# Mutating a minibinder against a PPOX class oxidoreductase

The target is a PPOX class F420-dependent oxidoreductase from Actinomycetes.

Target sequence: MALPAEARALLTAPNFAFVATLQPDGSPQTSIVWVKSDEEAVYFSTLKDRRKYANLARDPRVSLIVQDPEDPQRYVEVRGRAALSDDPERTLIEELALAYTGKPFRQEAPDKVRVIVRVVPEKVVHYAGPGQVRHLS

Starting binder: SLEERQYKNLASAYILMKRFLESGNADSDSREYLRKMYDFIVAYMKYLKNGGKDEDFSFDGLTLDDFYDFINS

In silico complex, binder last:
């Protein structure tokens, strides 16, 4: 499913995303990530030794929310499935660091393995303000 | 500017974190993570309001780079 243009506007600007993954018992685990998107997917970076990676490797269901920084009652929710791939060149985290901070990402210990999480949307909801919910997919 | 966008992003993140922490929907590890992030954001926003510069900021021994490491872990 392609990302609707309105969702892409919030997902391509350097806005924080809140990501929920599923614990073994089905409860949500929430964390904050930097994101980028293209016409088809939302991407974020994580480390291979983190709980969100383990959760997604076991159960790829993922939900993320990005708020409009001008109006926190306006936000986009993306529900989908994660595809995981190693990022040994750290290309995604460096791209995100430049977009969000204007600087390279801090050097990490040699044993840290970066992973690209590609979220393929199944449902996209745009909350355009009070009483204005739009299902974009 | 990038600084203005960062402040707005922090303010919106503050609102979501506060709501999530109040809802009781997260397990204890997620709550601890989000509380740390929340406290850092509150401190950083106060620092910026007082005219502080990013390179000089720290909170509870954590720098802004430490915070970015937490975000993308």

All structures and binding outcomes here are predictions from computer models, not measurements.

## Leu2→His, Ser30→Asn

Q: In the starting binder, the first template, Leu2 rests on target Thr101, and Ser30 grazes target Pro28, Gln29 and Thr30. What do histidine and asparagine do?

A: Predicted affinity rises, and this mutant becomes the template. His2 only brushes target Tyr100, while Asn30 meets target Gln29 and hydrogen-bonds to the Thr30 backbone. An amide plausibly suits this strand, though neither mutation is tested alone.

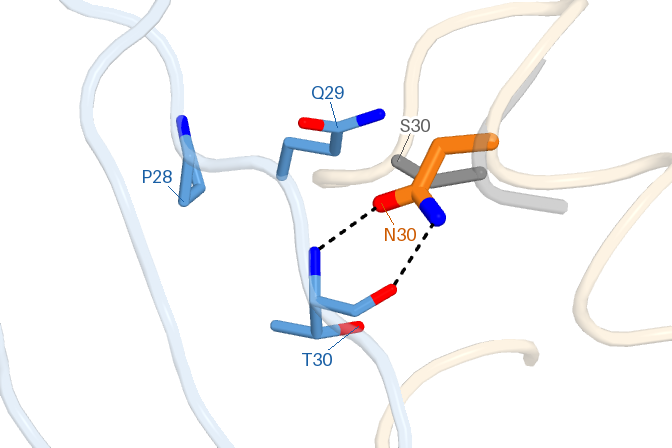
Ser30→Asn beside target Pro28, Gln29 and Thr30, with the old side chain gray, the new orange and the target blue. The close-ups each come from a single predicted structure, whose polar contacts are dashed; the text counts only contacts that most of the models share.

## Arg5→Phe, Asn30→Phe

Q: Binder Arg5 hydrogen-bonds to target Asn15, and Asn30 to target Thr30. How do phenylalanines compare?

A: Predicted binding is weaker, so the template stays. The rings lie against target Tyr100 and Thr30, which probably cannot repay the lost hydrogen bonds.

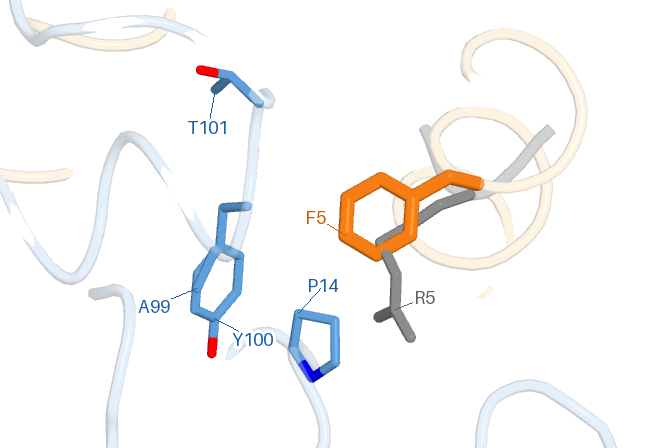
Arg5→Phe near target Pro14 and Tyr100, with the old binder overlaid on the new pose.

## Ala13→Val, Leu16→Ile, Phe20→Tyr, Asp27→Leu

Q: Binder Ala13 and Leu16 face target Phe18, Phe20 covers target Pro28 and Thr30, and Asp27 hydrogen-bonds to target Gln23. What if all four change?

A: The set is predicted to diminish binding and is dropped. Val13 gains contact with target Phe16 and Phe18, but Tyr20 loosens and Leu27 loses the hydrogen bond, perhaps outweighing that gain.

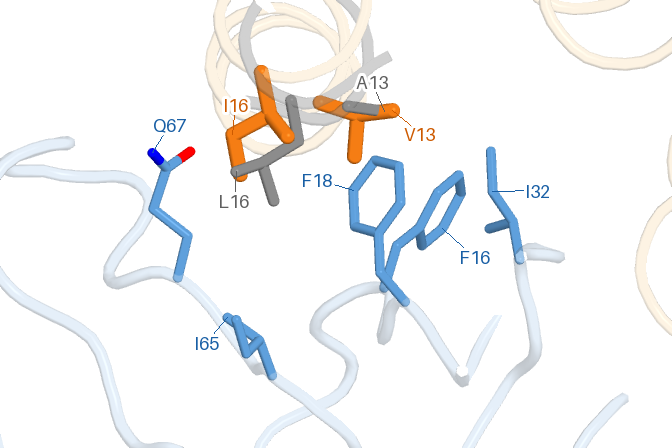
Leu16→Ile and Ala13→Val near target Phe16, Phe18 and Gln67.

## Tyr33→Arg, Asp66→Glu, Asn72→Ile, Ser73→Val

Q: These binder residues make polar contacts with target Ile32, Arg106, Trp34 and Thr46, respectively. What follows from replacing them?

A: Predicted affinity falls sharply, and the template stands. No reliable bound structure emerges, so contacts cannot explain the loss.

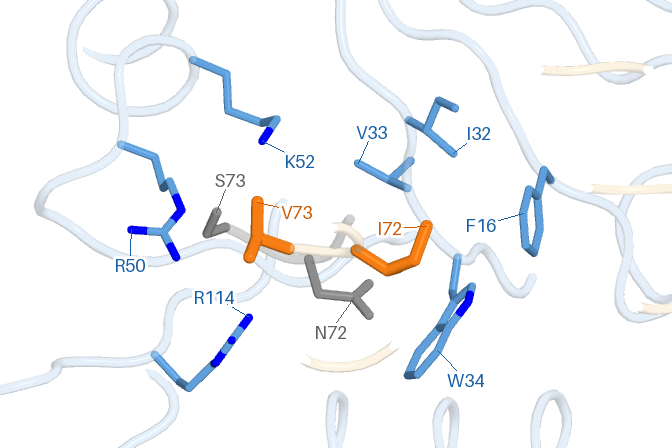
Asn72→Ile and Ser73→Val near target Trp34, Arg50 and Arg114.

## Tyr33→Glu, Tyr47→His

Q: In the binder's second helix, Tyr33 hydrogen-bonds to the target's Ile32 backbone, while Tyr47 has no lasting target contact. Does replacing them matter?

A: Predicted affinity is essentially unchanged, and the template is kept. Glu33 merely skims target Gln29 and Thr30, suggesting that the tyrosine's bond is dispensable.

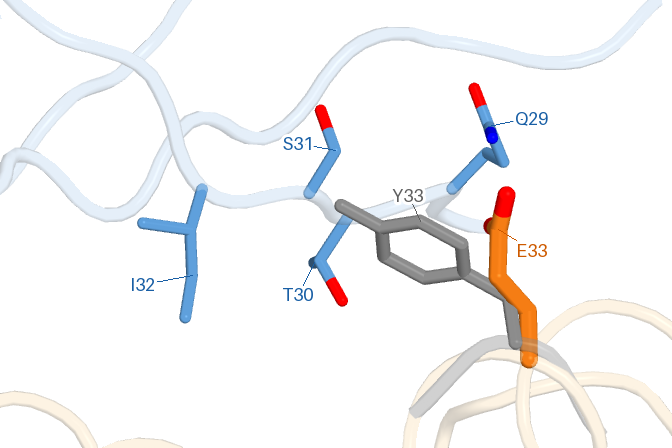
Tyr33→Glu beside target Gln29 through Ile32.

## Lys8→Glu, Ala13→Gly, Tyr33→Phe, Ile71→Pro

Q: Binder Lys8 pairs with target Glu70, Ala13 grazes target Phe16 and Phe18, and Tyr33 and Ile71 both contact target Ile32. How does this mutant fare?

A: Predicted binding is far weaker, with no dependable placement on the target, and the mutant is discarded. Glycine and proline may destabilize the helices, and Glu8 may repel target Glu70.

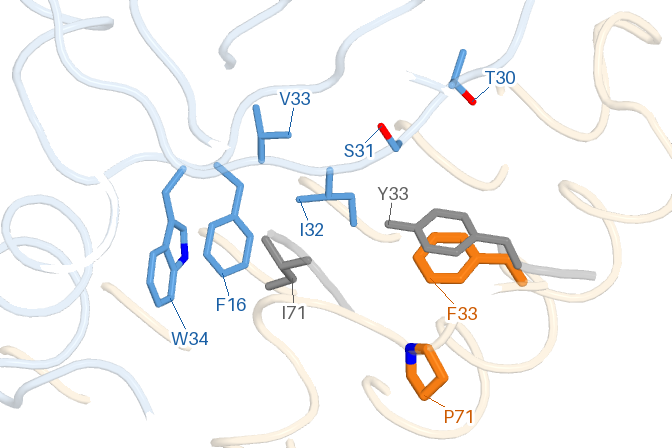
Ile71→Pro and Tyr33→Phe overlaid on the earlier pose, near target Phe16, Ile32 and Trp34.

## Phe20→Leu, Asn30→Ser, Tyr68→Ile

Q: Binder Phe20 and Asn30 meet the target strand around Thr30, and Tyr68 spans target Trp34 and Thr101. What do smaller side chains do?

A: They are expected to reduce affinity and are not kept. Ser30 retains the backbone bond, but Leu20 leaves that strand and Ile68 reaches only target Trp34. Thinner packing is a likely cause.

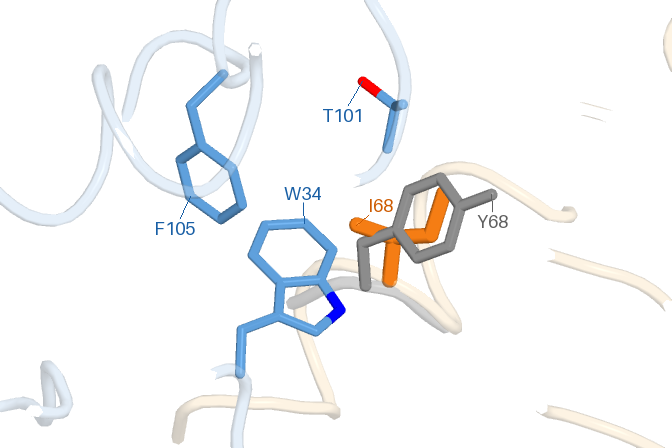
Tyr68→Ile near target Trp34, Thr101 and Phe105.

## Asn9→His, Phe20→Trp

Q: Binder Asn9 hydrogen-bonds to the target's Pro14 backbone, and Phe20 covers target Pro28 and Thr30. What about larger replacements?

A: Predicted affinity falls, leaving the template in place. His9 bonds to target Asn15 instead, and Trp20 keeps only target Thr30. The bulkier rings may fit less well.

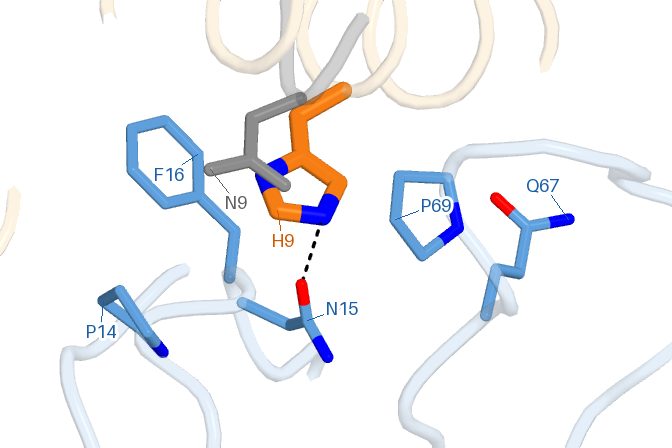
Asn9→His near target Pro14, Asn15 and Pro69.

## Arg5→Tyr, Asn9→Ile, Ser73→Met

Q: Binder Arg5 and Asn9 hydrogen-bond to the target's Pro14–Asn15 loop, and the terminal Ser73 backbone to target Thr46 and Lys52. What do more hydrophobic residues bring?

A: They are predicted to diminish binding greatly and are dropped. Lost polar bonds may contribute, but the modelled complex is too uncertain to tell.

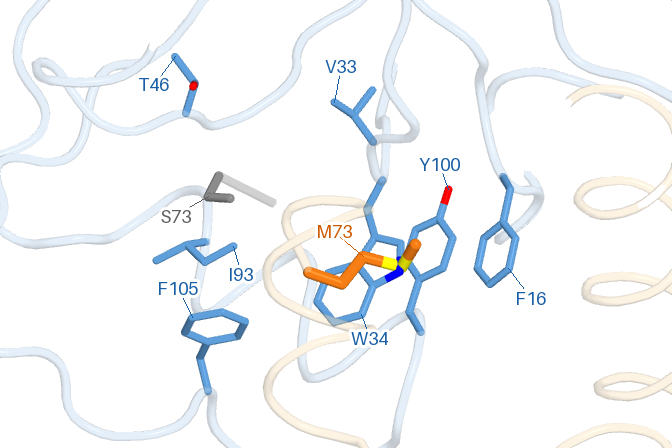
Ser73→Met overlaid on the earlier pose, with target Trp34, Thr46 and Ile93.

## Gln6→Met, Leu10→Met, Ser12→Ala

Q: On the binder's first helix, Gln6 and Leu10 hardly reach target Phe16, while Ser12 hydrogen-bonds to target Gln67. What happens with two methionines and an alanine?

A: Predicted binding is stronger, making this the template. Both methionines settle against target Phe16, Met6 also reaches target Tyr100, and Ala12 bonds to target Gln67 through its own backbone. Flexible nonpolar chains probably suit these aromatic rings, although each mutation's share is unknown.

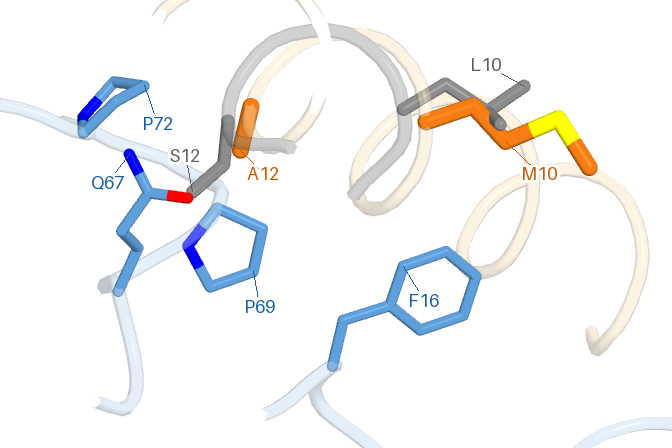
Ser12→Ala and Leu10→Met near target Phe16, Gln67 and Pro72.

## His2→Glu, Ile71→Met

Q: Binder His2 now lies against target Thr101 and Gly102, and Ile71 sits among target Phe16, Ile32 and Trp34. How do glutamate and methionine perform?

A: The pair is expected to reduce affinity, so the template holds. Met71 keeps the same partners, but Glu2 scarcely makes contact, and binder Asn9 and Ala12 each lose a hydrogen bond. The first helix may sit less snugly.

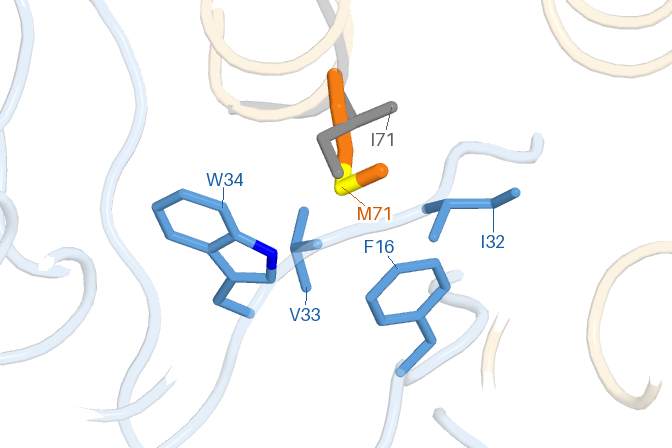
Ile71→Met among target Phe16, Ile32 and Trp34.

## Asp66→Asn, Asn72→Phe

Q: In the binder's third helix, Asp66 forms a salt bridge with target Arg106, and Asn72 nestles against target Trp34, Ile93 and Phe105. What if both are replaced?

A: Predicted affinity falls steeply, and neither mutation is kept. Neutral Asn66 loses the bridge, while Phe72 shifts toward target Phe16 and Ile32 and gives up a backbone bond to target Arg114. Either could unseat this end of the binder.

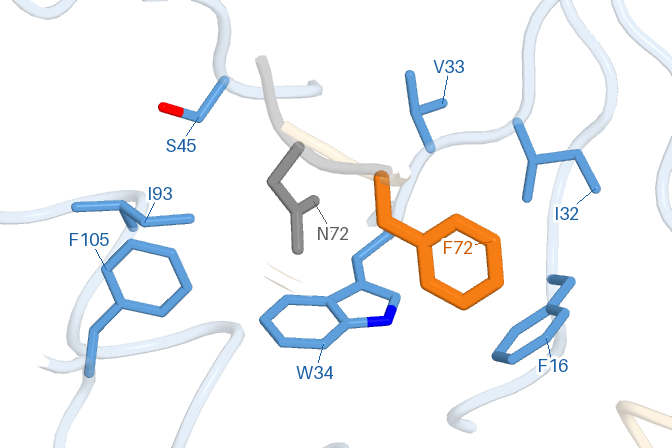
Asn72→Phe near target Phe16, Ile32, Trp34 and Ile93.

## Asn9→Asp, Asp69→Val

Q: Binder Asn9 bonds to the target backbone at Pro14 and Phe16, and Asp69 pairs with target Arg106. What comes of adding one charge and removing another?

A: Predicted binding is weaker, and the template stays. Val69 leans on target Phe105 and Arg106, while Asp9 loses both hydrogen bonds, probably because aspartate lacks asparagine's donor group.

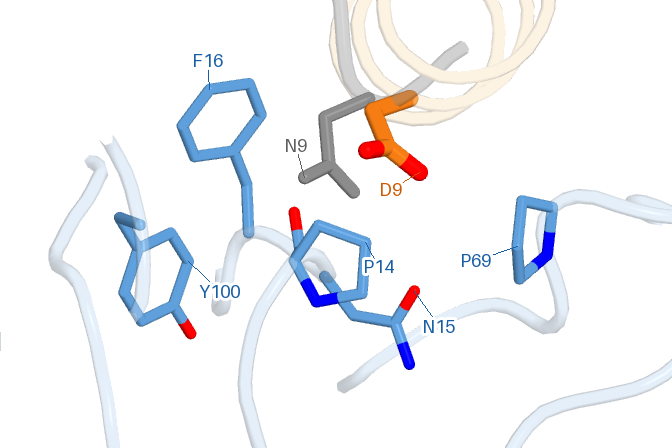
Asn9→Asp near target Pro14, Asn15 and Phe16.

## Ala13→Ile, Leu16→Ala, Phe20→Tyr

Q: Binder Ala13 touches target Phe18, Leu16 touches target Phe18 and Gln67, and Phe20 touches target Thr30. What does redistributing their bulk do?

A: It is expected to reduce affinity severely, and the mutant is set aside. Ile13 meets target Phe16 and Phe18, but Ala16 and Tyr20 lose steady contact. A branched residue at 13 may prop the helix away, which would also fit the earlier valine mutant.

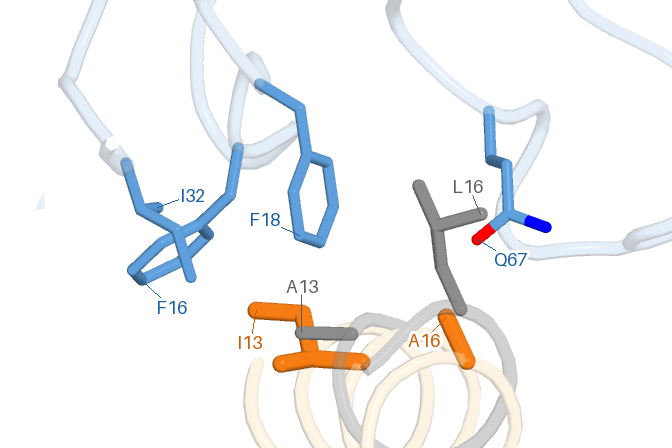
Ala13→Ile and Leu16→Ala near target Phe16, Phe18 and Gln67.

## Leu16→Arg, Ala26→Leu

Q: Binder Leu16 rests on target Phe18 and Gln67, whereas loop residue Ala26 has no steady target partner. How do arginine and leucine compare?

A: They are predicted to boost binding and join the template. Arg16 keeps both contacts and adds target Tyr75, while Leu26 just brushes target Thr30. Arginine's long reach is a plausible contributor.

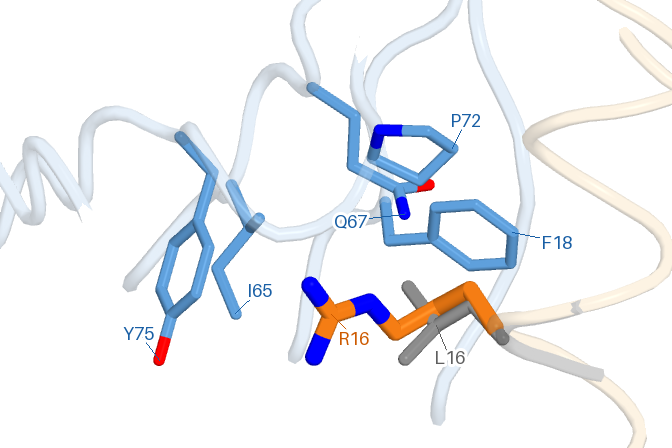
Leu16→Arg near target Phe18, Gln67 and Tyr75.

## Tyr33→Glu, Asp69→Ala

Q: Binder Tyr33 still contacts target Ser31 and Ile32, and Asp69 still pairs with target Arg106. What does this combination do?

A: Predicted affinity rises, and both mutations carry forward. Glu33 forms a salt bridge with target Arg50, and Ala69 tucks against target Phe105 and Arg106. Glu33 lacked that bridge in the earlier, neutral mutant, so any benefit may depend on its surroundings.

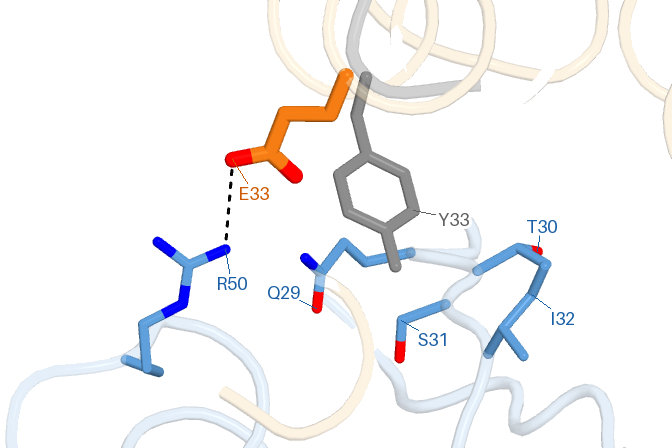
Tyr33→Glu near target Ser31, Ile32 and Arg50.

## Arg5→Gln, Ile15→Lys, Met17→Leu, Phe20→Leu

Q: Binder Arg5 lies on target Pro14, Ile15 grazes target Pro72, and Met17 and Phe20 both meet target Phe18. What follows from reworking the first helix this way?

A: The set is expected to enhance affinity and becomes the template. Gln5 hydrogen-bonds to target Asn15, both leucines stay on target Phe18, and Lys15 makes no stable contact. Binder Arg16 also gains a bond to target Gln67. These new bonds may help, though binder Asn9 loses one.

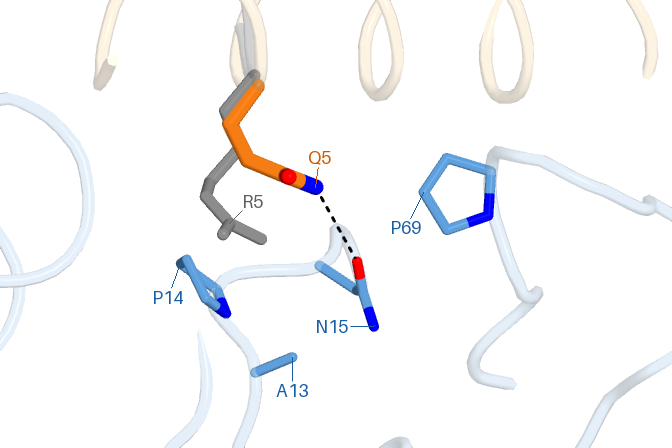
Arg5→Gln near target Pro14, Asn15 and Pro69.

## Tyr14→Lys, Tyr68→Leu

Q: Binder Tyr14 has no steady target contact, while Tyr68 spans target Trp34 and Thr101. What happens without these rings?

A: Predicted binding is about the same, so the template is retained. Lys14 stays clear of the target, and Leu68 keeps target Trp34, suggesting that a ring is not essential there.

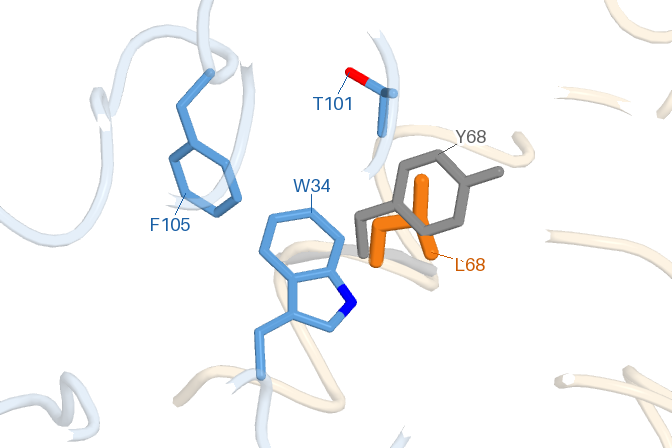
Tyr68→Leu near target Trp34, Thr101 and Phe105.

## What the predictions favor

The best design is the template that gained Arg5→Gln, Ile15→Lys, Met17→Leu and Phe20→Leu. Its predicted binding is far stronger than the starting binder's, and its interface is modelled with confidence.

Final binder: SHEEQMYKNMAAAYKRLKRLLESGNLDSDNREELRKMYDFIVAYMKYLKNGGKDEDFSFDGLTLDDFYAFINS

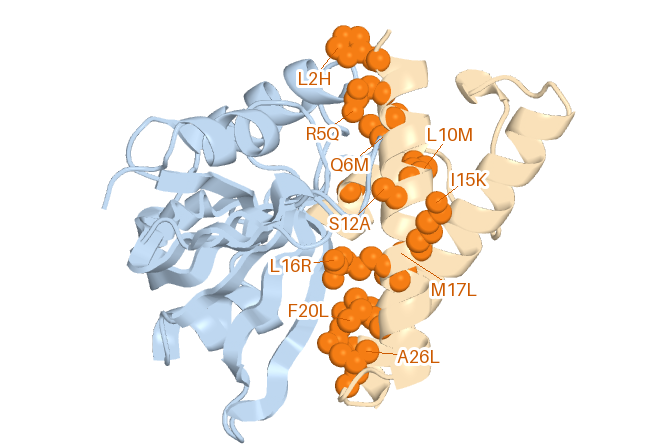
The final complex, with the target pale blue, the binder pale orange and side chains that differ from the start as orange spheres.

The predictions favor nonpolar cover for target Phe16, Phe18, Ile32 and Trp34. The binder supplies it with flexible methionines at 6 and 10, a small alanine at 13, leucines at 17 and 20, tyrosine or leucine at 68, and isoleucine at 71.

Around that patch, they favor amides at binder positions 5, 9, 30 and 72, mostly bonding to the target backbone, and a long arginine at 16 reaching target Gln67. Charges pair up too: binder Lys8 with target Glu70, binder Asp27 and Asp29 with target Arg51, binder Glu33 with target Arg50, and binder Asp66 with target Arg106.

The predictions disfavor mutants with branched residues at 13, replacements for Asn9, hydrophobic residues at 72 or 73, or glycine and proline in the contact helices. Because the mutations always come in groups, these preferences for individual positions remain inferences.